The target was the lipocalin-like domain-containing protein from Sphingobacterium, possibly just one domain of it: MTSVKNELVGSWKLLSYIELPIDGSDSLFPVGKNPEGILMYSPDGFMSVQIMAQDRPPLVSGDRFAATQEESLAVINTFIAFSGAYQILENRVVSYQIKTSLFPNWAGQTQERIFDFEGDVLYLKSTEPILSNGVMVNSYMTWQKHKKAQYKEAQLERQTDY

The starting design was an 83-residue minibinder: SLRERFEKIKEKKGDPEKFDFAKGLLRWFPYKVEQLGKKLTPEIAQRIYEEMIEYARSQIKDEELLDVFEQIAEKLLEEAKKQ

Backbone model:
Amino acid sequence: MTSVKNELVGSWKLLSYIELPIDGSDSLFPVGKNPEGILMYSPDGFMSVQIMAQDRPPLVSGDRFAATQEESLAVINTFIAFSGAYQILENRVVSYQIKTSLFPNWAGQTQERIFDFEGDVLYLKSTEPILSNGVMVNSYMTWQKHKKAQYKEAQLERQTDY
Amino acid sequence: SLRERFEKIKEKKGDPEKFDFAKGLLRWFPYKVEQLGKKLTPEIAQRIYEEMIEYARSQIKDEELLDVFEQIAEKLLEEAKKQ
């Protein structure tokens, strides 16, 4: 358990998010084919995940509370975000007790994922089918371990290069 | 072997993100095939292969990586059609 937790702890960059309809129809890409995202597991037992589609137009008004109806739907439909406590269970399952979520229906839920590693790559799969855009699917995500965060040296160098 | 060639591409100065993406697709294919179980047919396996290739081609610009990936994918397809 501790060594598995040590492998999960850290930050992960999203490489792909694929939904597999259980009826065998074509795979779905609810956040596009080139999504961006970060998944973090803390040593003290918290996780946070943000996933977004790549092409999200800014609001025309520039005011986050003045979206049109169409803009509001596009914003909510192209982002997944939640956080909460996590626990590693038997058989390579990770369990989340979700506290915050962009999709309100997930707040207060316990959700599970099957995880597996291949080097610095993490695979996450649904444990049970979920409803997504009217279709029952299993999810399949591929994540790559982040190295240390880097602030651009240009910002530091501007402060010192004057 | 093809798998050995695939792994050696990772050692080159290239796009390690796209290498790991490609590795994920090669695991995704048998996962989707297994999900279908007895519903799998050669025609369905061919469709899944085409989905995988289309996605890989949309994301991978490294021609050497794509060439080796596609050869491995063809072998995965052949194995799936035998089931």

Every structure and every change in binding here came from a computed prediction, not a measurement.

In the first step, the binder's arginine 27 to alanine variant was predicted to bind no differently from the starting design. On the second helix, Arg27 had formed salt bridges with the target's Asp116 and Glu118, but also lay near its like-charged Lys125. Alanine kept only the packing on the target's Tyr123, so those charges may have offered little net benefit. The start remained the working design.

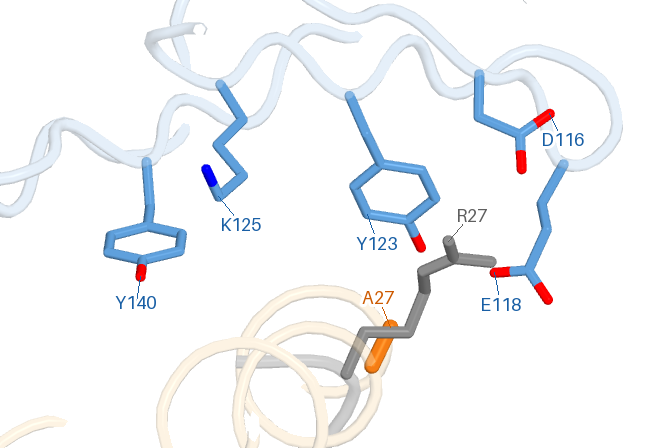
Arginine 27 to alanine beside the target's Asp116, Glu118 and Tyr123, with the old side chain gray, the new one orange and target residues blue. Throughout, dashed lines are the polar contacts of just the one model drawn; the text counts only contacts that most of the models share.

With phenylalanine 21 to tyrosine and glycine 24 to valine in place, predicted binding was far weaker. The binder's Phe21 had rested on the target's Ser16, and the backbone of its Gly24 had hydrogen-bonded to the target's Tyr140. The variant could not be placed reliably. Crowding was plausible, but neither edit could be singled out.

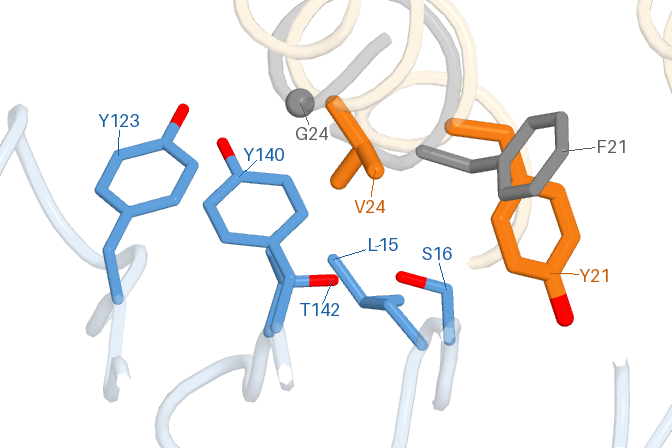
Phenylalanine 21 to tyrosine and glycine 24 to valine, near the target's Leu15, Ser16 and Tyr140.

The computed verdict on tryptophan 28 to valine with serine 58 to tryptophan was essentially unchanged binding. Valine still met the target's Leu20 and Tyr140 but no longer reached its Ile18. On the binder's third helix, the new tryptophan lay against the target's Lys33, which serine had only grazed. A gain may have offset a loss, and the pair was not kept.

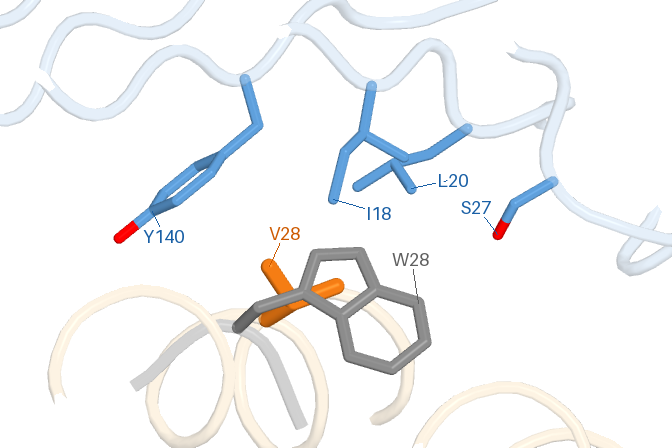
Tryptophan 28 to valine, with the target's Ile18, Leu20 and Tyr140.

Next came leucine 25 to phenylalanine, and the predicted outcome was a steep decline. Both side chains merely brushed the target's Ile18. The binder's Tyr55 lost its packing on that residue, while its Gln59 gained a hydrogen bond to the target's Asn34. Perhaps the ring disturbed the helices, but the contacts did not explain so large a drop.

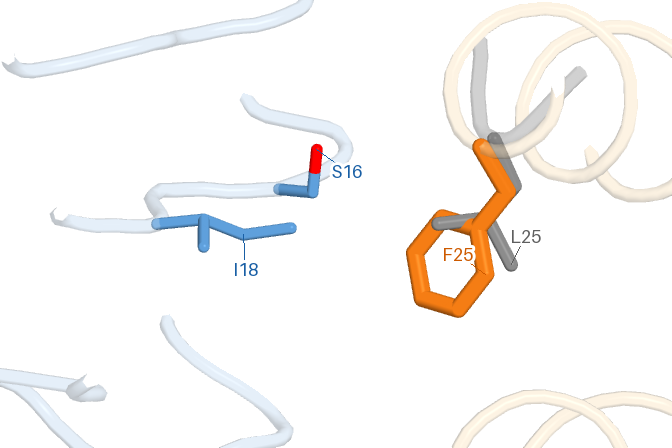
Leucine 25 to phenylalanine, near the target's Ser16 and Ile18.

Phenylalanine 21 to tyrosine was then assessed alone, and its predicted binding was judged worse. The ring moved from the target's Ser16 to Leu15. The binder's Pro16 lost its backbone hydrogen bond to the target's Gln144, and its Trp28 left the target's Leu20 and Tyr140. The added hydroxyl found no partner and seemed to unsettle the helix.

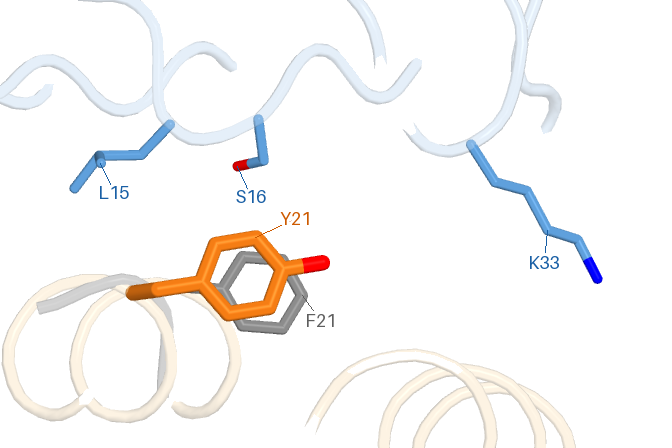
Phenylalanine 21 to tyrosine, with the target's Leu15 and Ser16.

For lysine 18 to alanine, the predicted affinity held steady, and the working design stayed as it was. Neither side chain made a consistent contact with the target. The binder's Trp28 did shift from the target's Ile18 and Leu20 toward Tyr123 and Lys125, apparently at no cost.

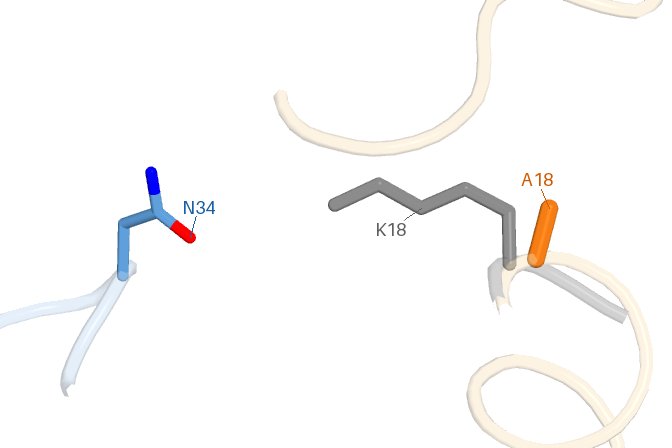
Lysine 18 to alanine, with the target's Asn34.

The variant with arginine 27 to valine and glutamine 35 to isoleucine was predicted to be a weaker binder. Valine gave up the salt bridges and lay on the target's Tyr123 and Tyr140. Isoleucine traded glutamine's hydrogen bonds, to the target's Pro21 backbone and Asn138, for packing on Leu20 and Asn138. Since alanine had been tolerated at 27, I suspected the lost polarity at 35, though valine's branched shape could also have mattered.

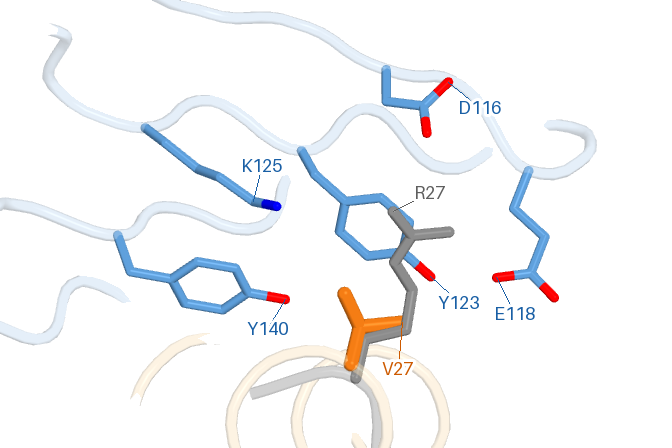
Arginine 27 to valine, among the target's Asp116, Glu118, Tyr123 and Tyr140.

With glutamate 17 to leucine in place, modelled binding was much weaker. The binder's Glu17 had formed a salt bridge with the target's Lys13 and leaned on its Leu15. Leucine packed against both without the bridge, and the binder's Gly24 lost its bond to the target's Tyr140. A purely hydrophobic side chain may have suited this spot poorly, although the contacts alone did not establish why.

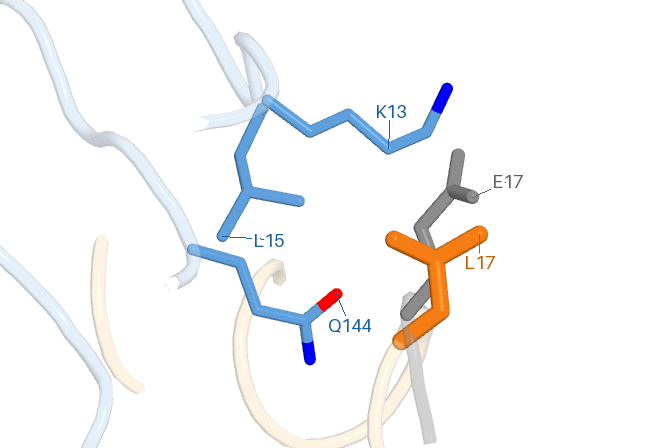
Glutamate 17 to leucine, beside the target's Lys13 and Leu15.

The verdict on tyrosine 31 to valine was about the same predicted binding, so it was not adopted. Valine lost the ring's contact with the target's Leu20 but kept Lys125 and Tyr140, while the binder's Gln35 gained a hydrogen bond to the Leu20 backbone. The aromatic ring appeared dispensable.

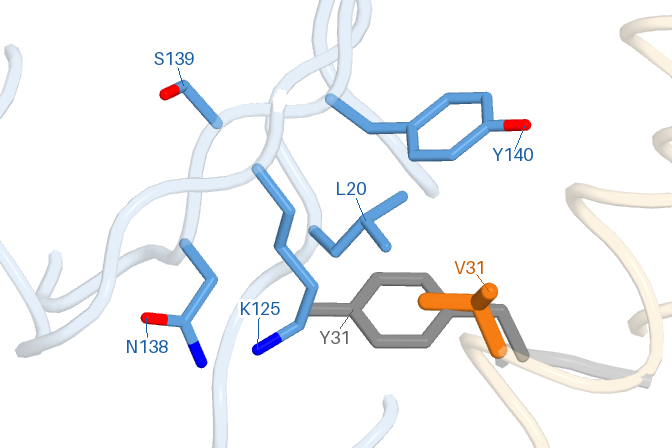
Tyrosine 31 to valine, with the target's Leu20, Lys125 and Tyr140.

Another step took glutamate 17 to lysine, and the computed outcome was no real change. Lysine still rested on the target's Leu15 but had no salt bridge to its Lys13. That bridge was evidently not essential, and the contrast with leucine suggested a preference for a long, polar side chain of either charge. The edit was set aside.

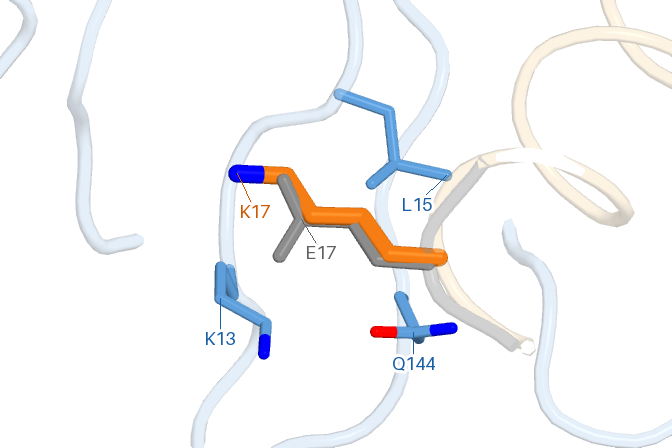
Glutamate 17 to lysine, beside the target's Lys13 and Leu15.

Arginine 27 to leucine and tyrosine 31 to leucine were assessed together, and predicted binding was judged worse. The binder's Leu27 retained only the target's Tyr123, and its Leu31 only Tyr140. Each position had tolerated a smaller residue, so either leucine fitted poorly or the combined losses, including the packing on the target's Lys125, were too much.

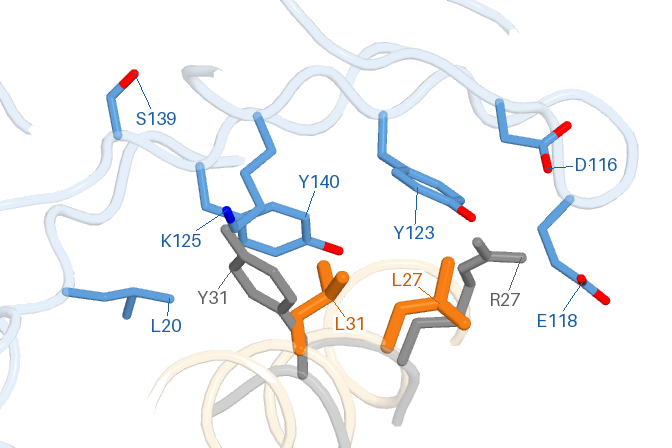
Arginine 27 to leucine and tyrosine 31 to leucine, near the target's Tyr123, Lys125 and Tyr140.

For aspartate 20 to proline with glycine 24 to aspartate, the predicted affinity declined sharply. The binder's Asp20 had touched the target's Val121 and hydrogen-bonded to its Gln144, and now no dependable binding arrangement emerged. Proline can disrupt a helix, and aspartate put a charge where glycine had sat close to the target's Tyr140. Either could have been responsible.

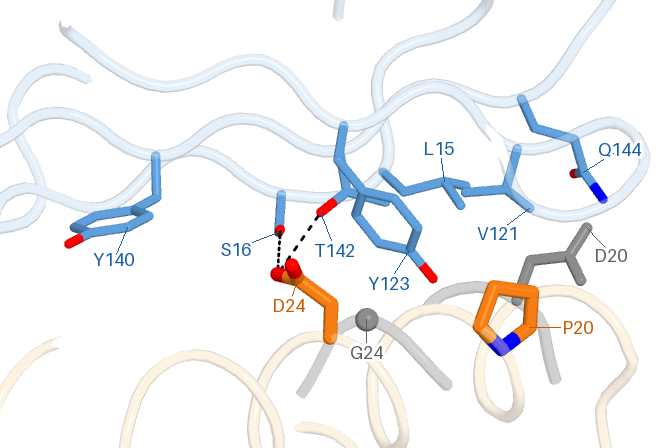
Aspartate 20 to proline and glycine 24 to aspartate, near the target's Val121, Tyr140 and Gln144.

The arginine 27 to tyrosine variant was predicted to be a stronger binder. Tyrosine replaced the salt bridges with a hydrogen bond to the target's Asp116 and packed against both Asp116 and Tyr123. It probably suited this mixed patch by offering a ring and a polar tip without a positive charge near the target's Lys125. This became the working design.

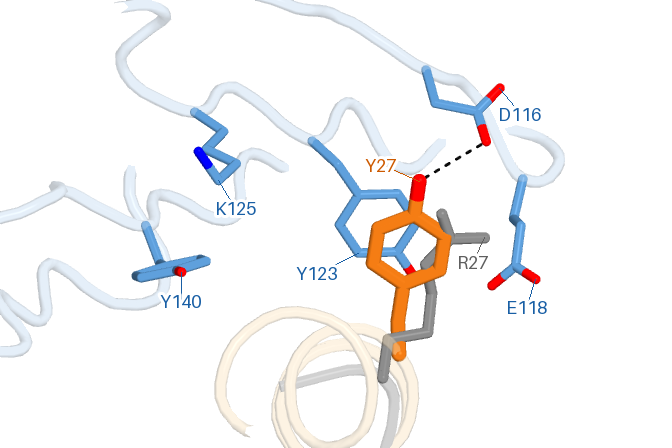
Arginine 27 to tyrosine, among the target's Asp116, Tyr123 and Lys125.

With lysine 23 to arginine and glutamine 35 to aspartate added, predicted binding was stronger than for the working design. Lysine had simply packed on the target's Glu118, whereas arginine also formed a salt bridge with it and a hydrogen bond to its backbone. Aspartate gave up glutamine's contacts with the target's Leu20, Pro21 and Asn138, kept a hydrogen bond to Tyr140, and paired with Lys125. Both edits matched a target charge, so either could have helped, and both were carried forward.

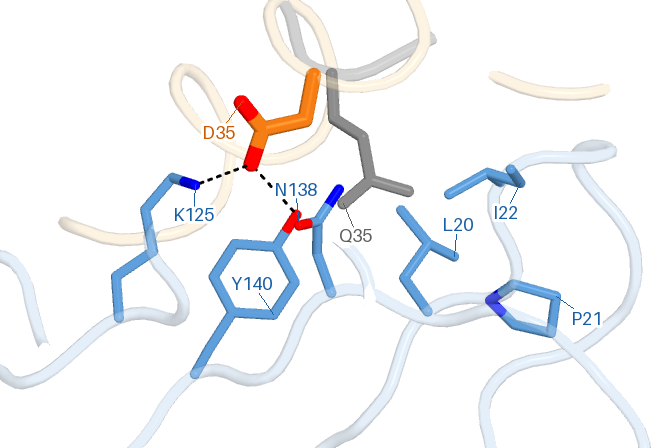
Glutamine 35 to aspartate, with the target's Asn138, Lys125 and Tyr140.

The computed verdict on tryptophan 28 to glutamate was greatly reduced binding. In the working design, the binder's Trp28 now lay across the target's Tyr123, Leu124, Lys125, Tyr140 and Met141, and hydrogen-bonded to Thr142. With glutamate, the prediction settled on no convincing complex. A charged side chain presumably could not cover this strand surface as the ring had.

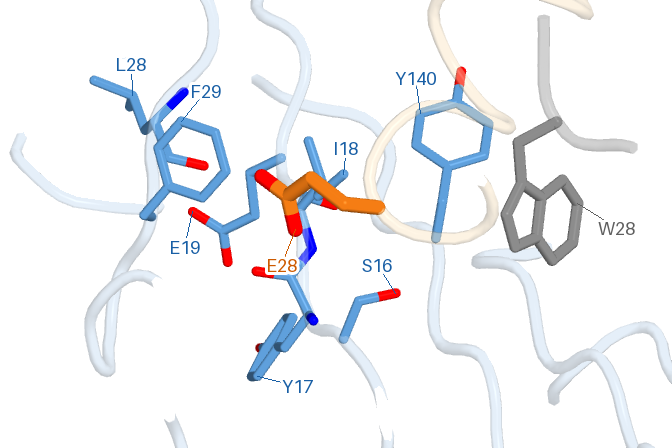
Tryptophan 28 to glutamate, with the variant laid onto the earlier design's pose, near the target's Ile18, Phe29 and Tyr140.

Then came tryptophan 28 to aspartate with isoleucine 44 to asparagine, and the predicted outcome was a large decline. The binder sat differently, with its Asp28 hydrogen-bonded to the target's Tyr123 but close to the like-charged Glu118. On the third helix, asparagine lost isoleucine's contact with the target's own Gly24, in a loop. The result echoed glutamate at 28, though the second edit may have contributed.

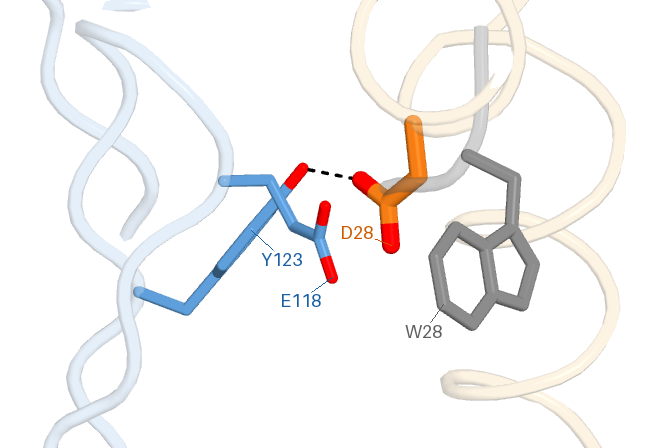
Tryptophan 28 to aspartate, with the old binder laid onto the new pose, beside the target's Glu118 and Tyr123.

Tyrosine 27 to arginine and aspartate 35 to glutamine were assessed together, and predicted binding was judged far worse. These restored starting residues regained their old partners, but the salt bridge to the target's Lys125 vanished and Arg27 again sat near that charge. The binder's Arg23 lost its hydrogen bond to the target's Glu118 backbone, and its Trp28 slid back toward the target's Ile18 and Leu20. Arg23 alone evidently could not sustain the gains.

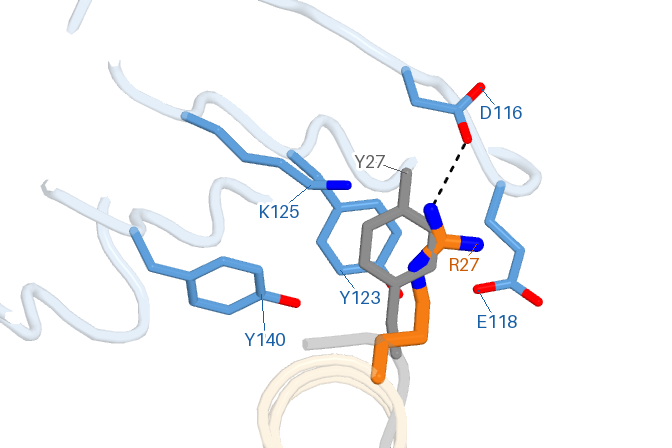
Tyrosine 27 to arginine, among the target's Asp116, Glu118, Tyr123 and Lys125.

The best design overall therefore carried Arg23, Tyr27 and Asp35. It was predicted to bind far better than the start, with a confidently modelled interface.

Its sequence was: SLRERFEKIKEKKGDPEKFDFARGLLYWFPYKVEDLGKKLTPEIAQRIYEEMIEYARSQIKDEELLDVFEQIAEKLLEEAKKQ

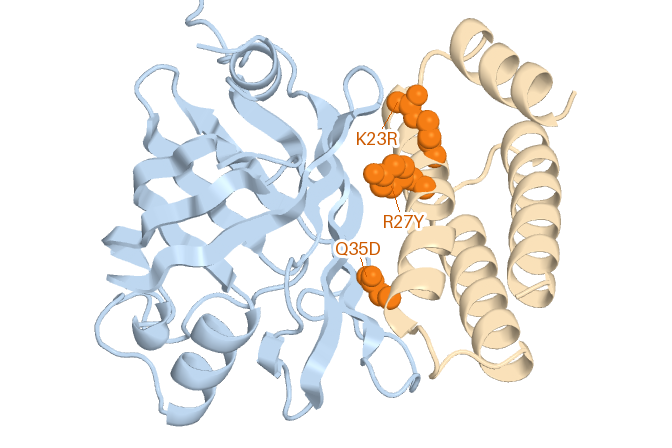
The whole final complex, with the target pale blue, the binder pale orange and the side chains that differ from the start as orange spheres.

So what did this target want? The predictions favored a helix laid along its strands, with the binder's Trp28 covering the surface around the target's Tyr123 and Tyr140. Tyrosine at binder position 27 gave the clearest single gain, reaching the target's Asp116. Arginine at 23 and aspartate at 35, favored as a pair, answered the target's Glu118 and Lys125. The binder's third helix added contacts, with Ile44, Arg47 and Glu51 along the loop from the target's Gly24 to Ser27, and Tyr55 on its Ile18, Phe29 and Lys33.

On the binder, the predictions also favored phenylalanine over tyrosine at 21, leucine over phenylalanine at 25, and a long polar residue over leucine at 17, while 18 and 31 each tolerated something smaller. They argued against an acidic residue at 28, although valine had passed there in an earlier paired edit. More tentatively, since these were only tried in pairs, they argued against replacing Gly24, putting proline at 20, or using branched hydrophobic residues at 27 and 35.